# Mutating a nanobody against a DUF3145 protein

The target is a DUF3145 domain-containing protein from Actinomycetota.

Target sequence: MQRLVTPSAQLSVRGLLTIHSAPSALRRHIDWAIQNIVGADAALNWLPQPMLVGTFKAKCQFNGRQGFGAEIASTLRSWHYLNFEVQEAHENGGELFRFTPELGLHRAVTDLSGGVLLSEFVINKVMQKAFDEDSMREGFALAMGTAWDSQLEKFRGAGMAETARLHAI

Starting nanobody, numbered sequentially rather than by an antibody scheme: EVQLVESGGGLVQPGRSLTLSCAASGFTFDQFRSGWYRQAPGKQRELVASISTFTEHYADSVKGRFTISRDNAKNSIYLQMNSLRPEDTALYYCARRHFGGSVTDAVWGQGTQVTVSS

Folding the sequences together gives this model.
């Protein structure tokens, strides 16, 4: 399999913003914030979020320079009631951002398979703070972002849950 | 509630091809790290290929021969296996994992047997 060398400025990063839930009033503000970061052509197609009535969900693909994901996450985290994820990928791995109101923002570096990488520093901080097995398990769940996945799970299957209900006989 | 169902395994001759399918219910693949694993008798289960939102990864032993793909409309992932060899004989599992998830948090299918022999 032959890989072509691409110009670094154009194809260095691909990304996906997933907003699982946002209050109705924030939709226009989020549209403007995302367009200001990744370009005026960015579009969020808002749909009702059935798993949290009165809120809306959207996805937006983006590409460009490395760091757009971090900028998006930093901007969106100021709206404390959002549930969102940002995935950013490049040729050597990626970054993953997950946000929930209870847990705040989690950032992870990922390898080529999409697995979360933990630095020695992070591992040592978890072990230093732990005082028993349960606190150690909780510390690693927080460090790996597993705790965010647990809270976001309900949103990640919402469309499939609706489809499954329609097909159940 | 979350389920993975593999299909497409069978007995094939060396050099032939098979396509494995994994259909999912209860979640969507674009928010997960998913993939194919295999376990030969007496061996540990090993990663064959994985797919995330934007990237694919392959074990060295299958690079150039196997291709993983995802069809979000059918909520399925596939493994196209070309140029099969006897050492590819194994029980093949589909798995879903969170990006930061523990292996103990993975959802596994039941497995589909691939046997490559004359």
């Amino acid at each position: 399999m032959q890989r072509l060398v691409t110009p670094s400025a154009q194809l260095s990063v691909r990304g996906l913003l997933t907003i699982h839930s946002a209050p109705s009033a924030l939709r226009r503000h989020i549209d403007w914030a995302i367009q200001n970061i990744v370009g005026a052509d960015a579009a969020l197609n808002w749909l009702p979020q059935p798993m949290l009535v009165g809120t809306f969900k959207a996805k937006c693909q983006f590409n460009g320079r490395q760091g757009f994901g971090a900028e998006i996450a930093s901007t969106l985290r100021s709206w404390h009631y959002l549930n969102f994820e940002v995935q950013e990928a490049h040729e050597n791995g990626g970054e993953l951002f997950r946000f929930t109101p209870e847990l705040g923002l989690h950032r992870a570096v990922t390898d080529l398979s999409g697995g979360v990488l933990l630095s020695e520093f992070v591992i040592n901080k978890v072990m230093q703070k732990a005082f028993d097995e349960d606190s150690m398990r909780e510390g690693f769940a927080l460090a790996m972002g597993t705790a965010w996945d647990s809270q976001l799970e309900k949103f990640r299957g919402a469309g499939m849950a609706e489809t499954a209900r329609l097909h159940a006989i | 509630e979350v389920q993975l169902v593999e299909s497409g395994g069978g007995l094939v001759q060396p050099g032939r091809s098979l396509t494995l399918s994994c259909a999912a219910s209860g979640f969507t693949f674009d928010q997960f790290r998913s993939g194919w694993y295999r376990q030969a008798p007496g061996k540990q289960r090993e990663l064959v290929a994985s797919i995330s939102t934007f990237t694919e990864h392959y074990a060295d032993s299958v690079k150039g021969r196997f291709t993983i793909s995802r069809d979000n409309a059918k909520n399925s992932i596939y493994l196209q296996m070309n140029s099969l060899r006897p050492e590819d004989t194994a029980l093949y599992y589909c798995a879903r994992r969170h990006f930061g998830g523990s292996v103990t948090d993975a959802v596994w299918g039941q497995g589909t047997q691939v046997t490559v022999s004359s």

However plausible they seem, all structures and binding effects here are computed, not measured.

## 1. F99M

In the binder's CDR3, F99 rests against target Q87, L96 and G114, and its backbone hydrogen-bonds to that of V116. What happens when methionine replaces the ring?

The mutation is predicted to be helpful, and the mutant becomes the incumbent, the design on which further changes are built. Of those contacts, M99 keeps only L96. A flexible hydrophobic chain may fit more comfortably, but the contacts alone do not explain the gain.

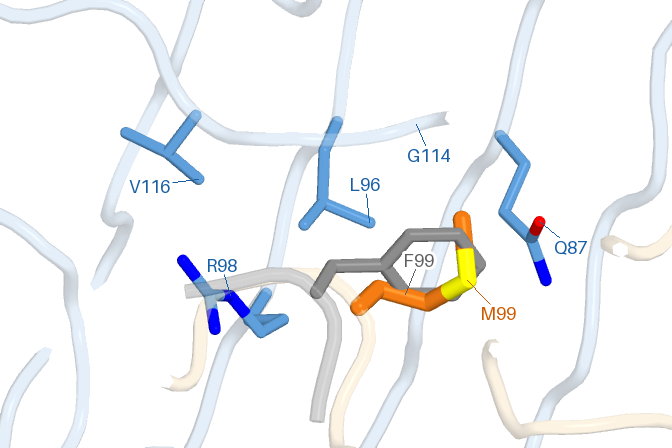
F99M, with the old side chain gray, the new one orange, and target Q87, L96, R98, G114 and V116 blue. Dashes in these pictures mark polar contacts in a single prediction; the description keeps to bonds found in a majority of the models.

## 2. F54V

F54 in CDR2 covers target R14, G15, L16, Q87 and A89, with a backbone hydrogen bond to R14. How does the smaller valine compare?

It outperforms the incumbent in silico and is carried forward. V54 gives up only L16. Nearby, binder T53 trades its hydrogen bond with target Q87 for a backbone bond to R14, and binder E56 forms a salt bridge with that arginine. Less bulk may let the loop settle against this strand.

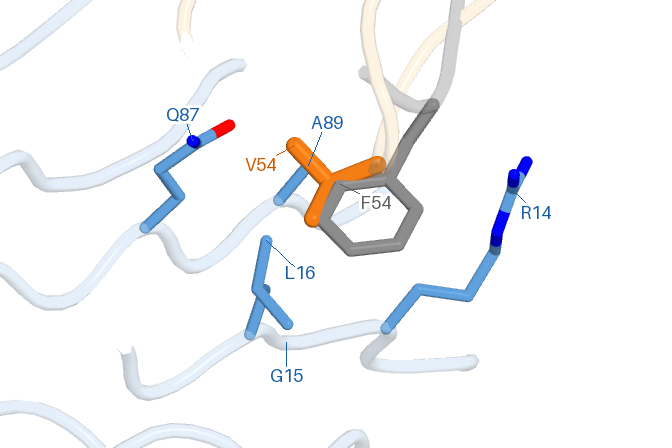
F54V beside target R14, G15, L16, Q87 and A89.

## 3. S52Q

The binder's S52, also in CDR2, only grazes target Q87. What comes of a longer polar side chain, glutamine?

The calculation disfavors it, so serine stays. Q52 does hydrogen-bond to target Q87 and the L112 backbone, but binder T53 and E56 lose their bonds to target R14. The new bonds apparently fail to repay the disturbance along the loop.

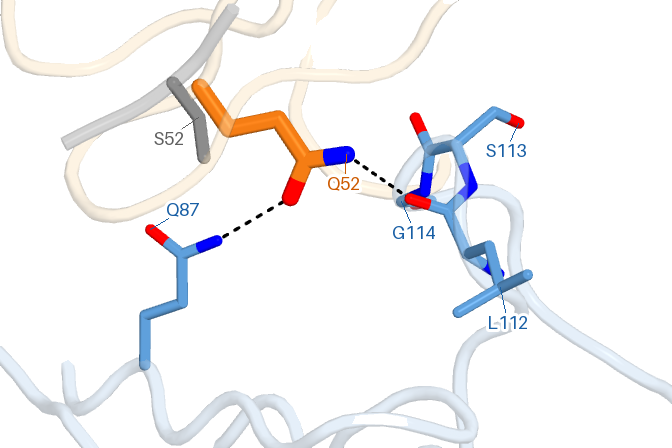
S52Q with target Q87, L112, S113 and G114.

## 4. H98Q

H98 in CDR3 lies against target D149 and hydrogen-bonds to E153, both acidic helix residues. What does glutamine, another hydrogen-bonding residue, do here?

It is predicted to be very harmful. The mutant cannot be placed reliably on the target, so its contacts are unknown. Histidine's ring probably combines packing and bond geometry in a way that a flexible amide cannot.

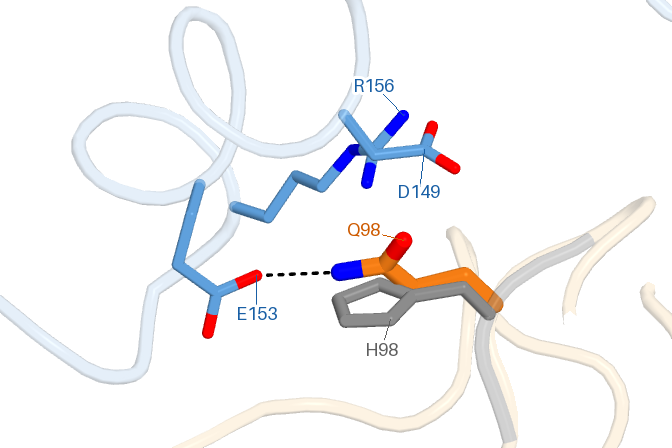
H98Q facing target D149, E153 and R156.

## 5. Q31L

In CDR1, Q31 hydrogen-bonds to target T18 and nestles against T18, H20 and R156. How does leucine, similar in size but nonpolar, fare?

This mutant underperforms badly in silico. L31 still touches T18 and R156, but the hydrogen bond and the H20 contact disappear, as does binder E56's salt bridge. New contacts from binder T55, H98 and G100 do not compensate, suggesting that this polar patch needs a polar partner.

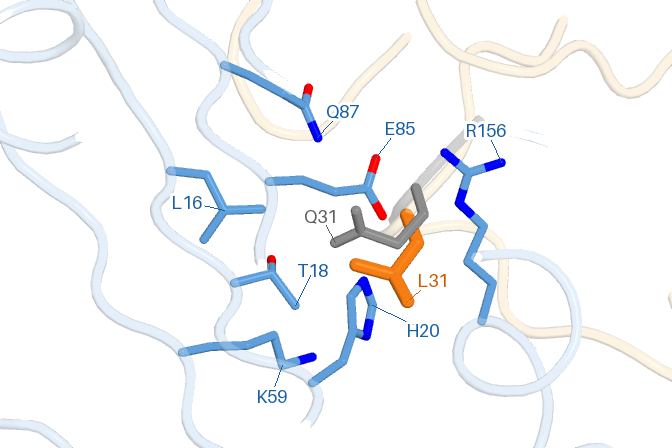
Q31L among target residues including T18, H20 and R156.

## 6. G101Q

G101 in CDR3 brushes target M144, T146 and D149. What if it acquires a glutamine side chain?

The mutation is strongly disfavored by the calculation. Q101 merely skims D149, while contacts shift elsewhere: binder Q31 leaves target T18 for K59, and binder R33 loses target G114. Glycine may permit a loop shape that keeps the rest of the interface seated.

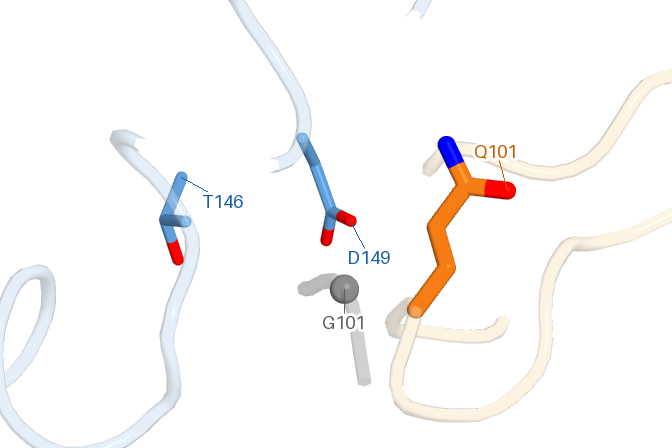
G101Q near target T146 and D149.

## 7. D105N

Farther along CDR3, D105 has no lasting contact with the target. Does it matter if asparagine removes its charge?

It does: the change is predicted to be harmful. N105 likewise makes no steady contact, and binder G100 even gains a backbone hydrogen bond with target G114. The contacts leave this result unexplained.

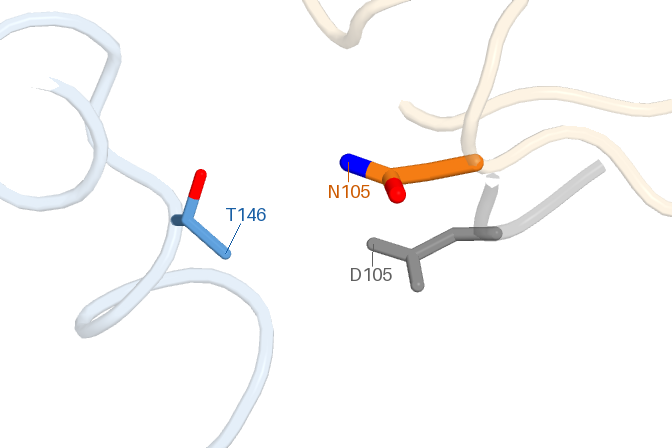
D105N shown with target T146.

## 8. R33S

R33 in CDR1 leans on target G114. What follows when this long, charged residue shrinks to serine?

The mutation is predicted to be harmless, but brings no gain, so the incumbent stands. S33 hydrogen-bonds to the backbone of target S113. Binder R97 and H98 gain bonds to target S113 and R156 respectively, while binder H57 loses its S113 contact. These exchanges may roughly cancel.

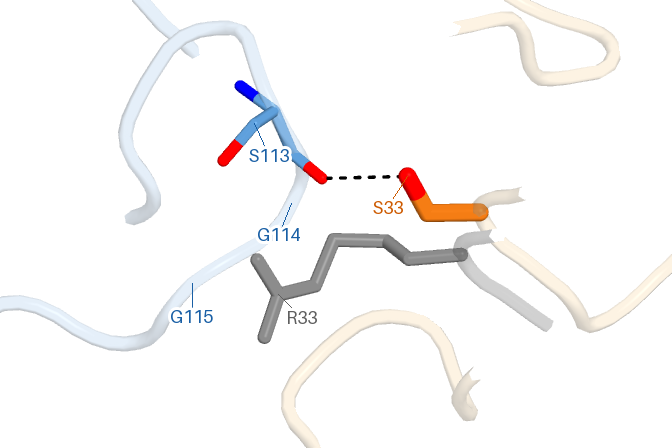
R33S beside target S113, G114 and G115.

## 9. G26P/S50K/S102K

G26 in CDR1 shares a backbone hydrogen bond with target A158. S50 in CDR2 lightly touches target S113, as S102 in CDR3 does M144 and T146. What do a proline and two lysines bring?

Together they are heavily disfavored by the calculation, and no dependable binding arrangement emerges. Proline restricts the backbone and lacks an amide hydrogen, while the lysines add bulk and positive charge. Any of these could be responsible.

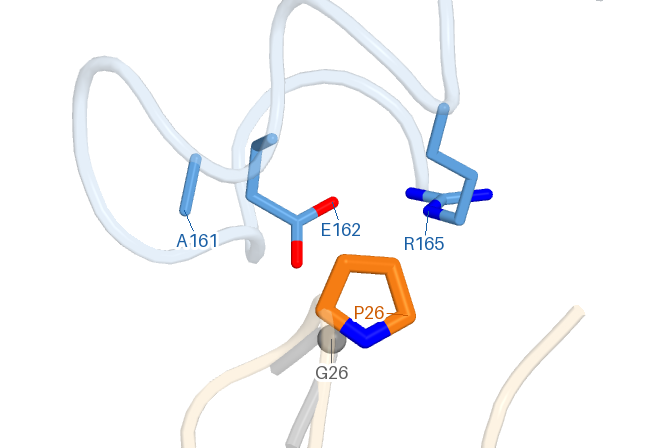
G26P with target A161, E162 and R165.

## 10. G101L

Return to the binder's G101, at the fringe of target M144, T146 and D149. How does hydrophobic leucine do?

It underperforms severely in silico, leaving the complex uncertain. With both a polar and a nonpolar replacement faring poorly, the likely requirement is glycine's small size or backbone freedom.

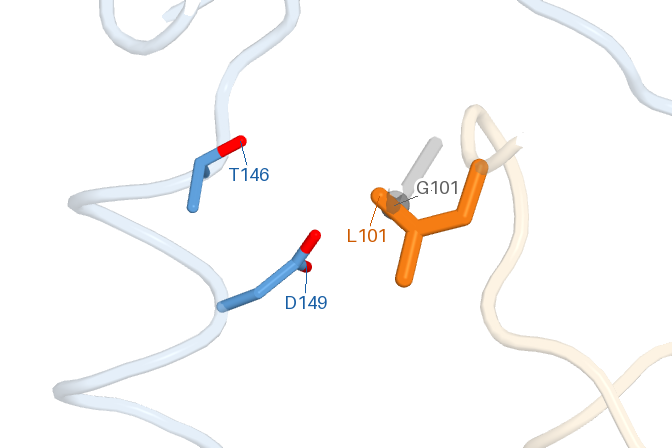
G101L near target T146 and D149.

## 11. G100L

Its CDR3 neighbor G100 makes faint contact with target L96, R98, V116, M144 and D149. What does leucine make of these partly hydrophobic surroundings?

The mutation is predicted to be highly harmful, and the binder finds no trustworthy placement. There may be no room for a side chain, or the loop may need a turn that glycine makes easily.

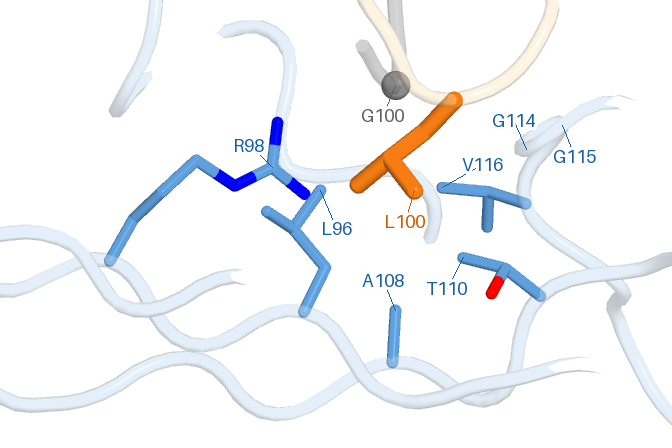
G100L laid onto the earlier design's pose, with target residues including L96, R98, G114 and V116.

## 12. F32N

The ring of F32 in CDR1 sits against target R156. Suppose it becomes a small, polar asparagine: which way does the prediction move?

The mutant underperforms in silico. N32 hardly reaches R156, binder V54 and M99 lose target Q87, and binder E56 loses its salt bridge, although M99 gains other contacts. An aromatic face probably suits arginine's flat, charged group better than a short amide does.

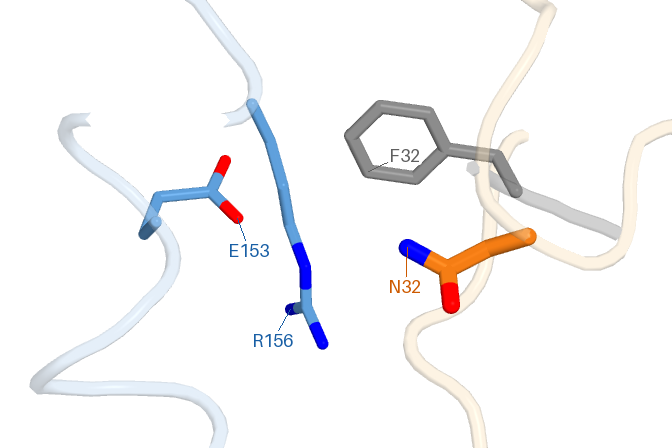
F32N next to target E153 and R156.

## 13. D30S

D30 in CDR1 forms a salt bridge with target K59 and a backbone hydrogen bond to Q87. What is the effect of a neutral serine?

The calculation disfavors it sharply and yields no reliable complex. Serine cannot balance the lysine's charge, so the missing salt bridge is the likeliest cause.

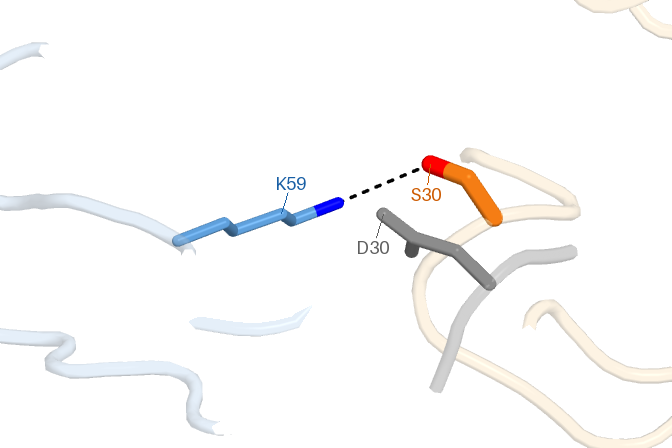
D30S opposite target K59.

## 14. G26F/F32R/T53L

In CDR1, G26 bonds to the backbone of target A158, and F32 lies on target R156. In CDR2, T53 touches target L16 and bonds through its backbone to R14. How do phenylalanine, arginine and leucine serve in their places?

The combination is predicted to be very harmful, with no well-defined bound position. Arginine might repel target R156, or the other replacements might crowd their loops, but the effects cannot be separated.

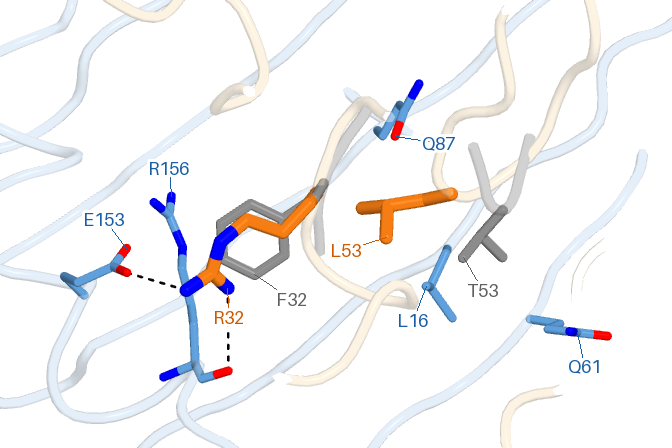
T53L and F32R with target L16, Q61, Q87, E153 and R156.

## 15. H57N

H57 in CDR2 rests on target S113. What changes with asparagine, which is also polar but smaller?

The mutant underperforms by a wide margin in silico, and its placement is unresolved. The ring may support the shape of CDR2. Losing S113 would be an incomplete explanation, since R33S loses that same contact at no evident cost.

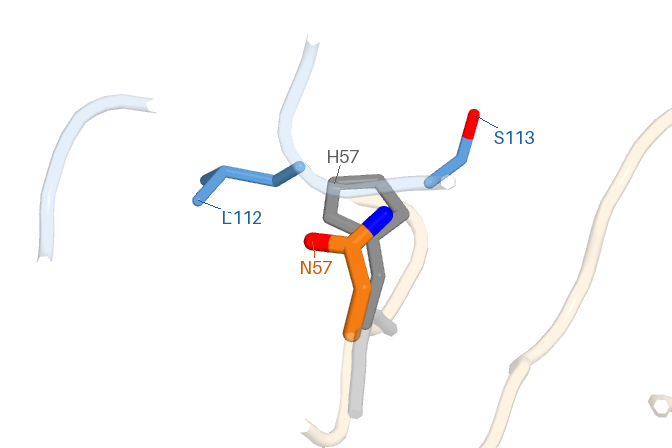
H57N beside target L112 and S113.

## 16. R33Y/S50A/S52V

Binder R33 contacts target G114, while binder S50 and S52 just reach target S113 and Q87 respectively. What results from the more hydrophobic tyrosine, alanine and valine?

This set is strongly disfavored by the calculation, which settles on no convincing complex. Tyrosine or branched valine might crowd the target loop around S113, though no single mutation can be blamed.

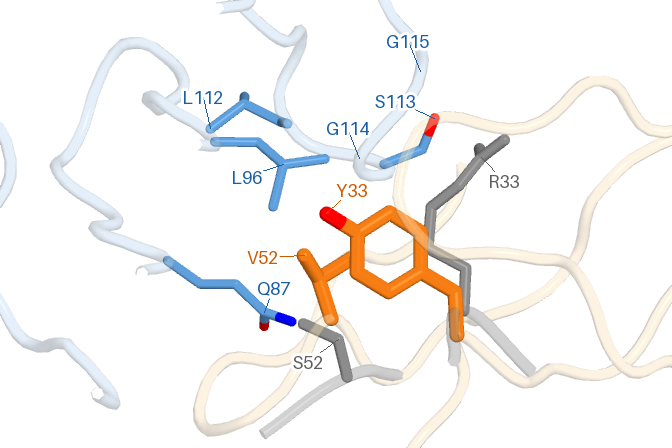
R33Y and S52V with target Q87, L96 and L112 through G115.

## 17. T28D/S50H

In the incumbent, T28 of CDR1 only skims target R156, and S50 of CDR2 does the same at S113. What happens with aspartate and histidine there?

The mutant far outperforms the incumbent in silico and replaces it. D28 forms a salt bridge with target K59 and lies against R156, their backbones hydrogen-bonded. Binder D30 gains contact with target L16, while H50 remains marginal. Another acid beside K59 is the plausible driver, although neither mutation is tested alone.

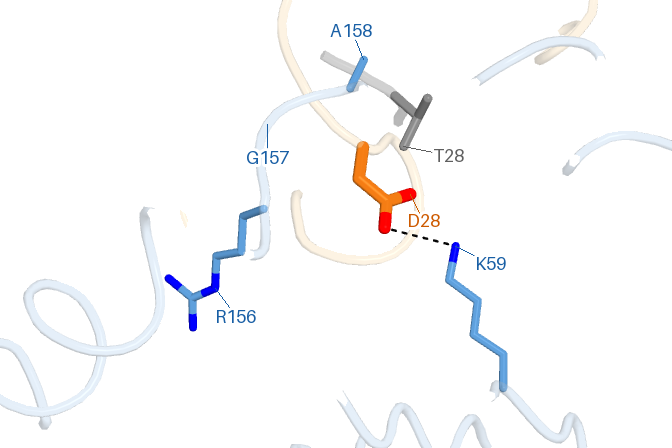
T28D with target K59, R156, G157 and A158.

## 18. F27Y/H50S/V54L

Binder F27, in CDR1, grazes target R156 and G157, and binder H50 grazes S113. V54 in CDR2 covers target R14, G15, Q87 and A89. What do tyrosine, a restored serine and leucine do together?

They are favored by the calculation, and all are kept. L54 retains valine's contacts, including the backbone bond to R14, and adds target E88, while Y27 and S50 touch only lightly. Binder R33 shifts from target G114 to S113, whose backbone now bonds to binder R97. Binder E56 loses its salt bridge, and D28 its packing against target R156. Leucine's longer reach may help, but the credit belongs to the set.

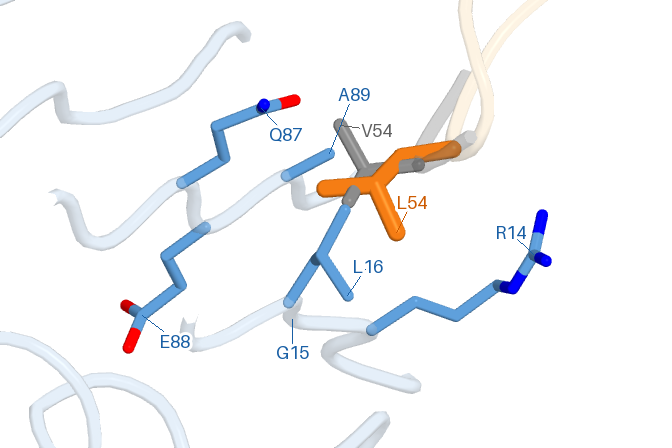
V54L against target R14, G15, L16, Q87, E88 and A89.

## What the target wants

The best design overall carries F27Y/T28D/F54L/F99M. It far outperforms the start in silico, and its interface is modelled with confidence.

Final sequence: EVQLVESGGGLVQPGRSLTLSCAASGYDFDQFRSGWYRQAPGKQRELVASISTLTEHYADSVKGRFTISRDNAKNSIYLQMNSLRPEDTALYYCARRHMGGSVTDAVWGQGTQVTVSS

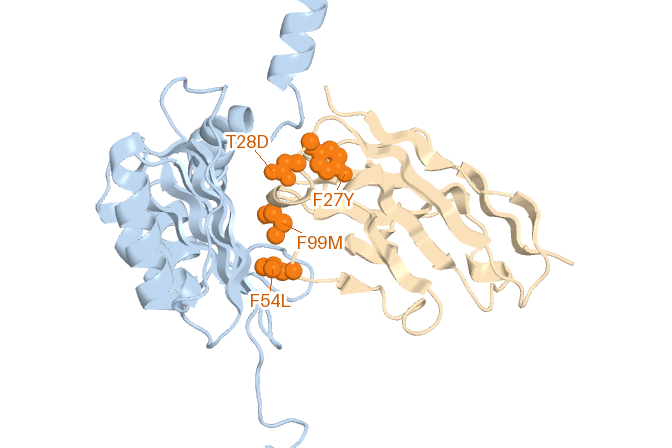
The final complex, with the target pale blue, the binder pale orange and side chains that differ from the start as orange spheres.

In CDR1, the predictions favor acids at 28 and 30 to meet target K59, glutamine at 31 to hydrogen-bond with target T18, and an aromatic ring at 32 against target R156. Binder position 33 accepts serine as well as arginine.

In CDR2, they favor an aliphatic side chain at 54 on the target's strands, with the backbones of 53 and 54 bonded to target R14. Serine is preferred to glutamine at binder position 52, and histidine to asparagine at 57.

In CDR3, they favor histidine at 98 against target D149 and E153, methionine at 99 against target Q87 and L96, and glycines at 100 and 101.

The predictions argue against adding bulk at those glycines, making binder position 31 nonpolar, or neutralizing binder D30 or D105. They also caution against judging a mutation by its new bonds alone, since a local gain can come with losses elsewhere in the interface.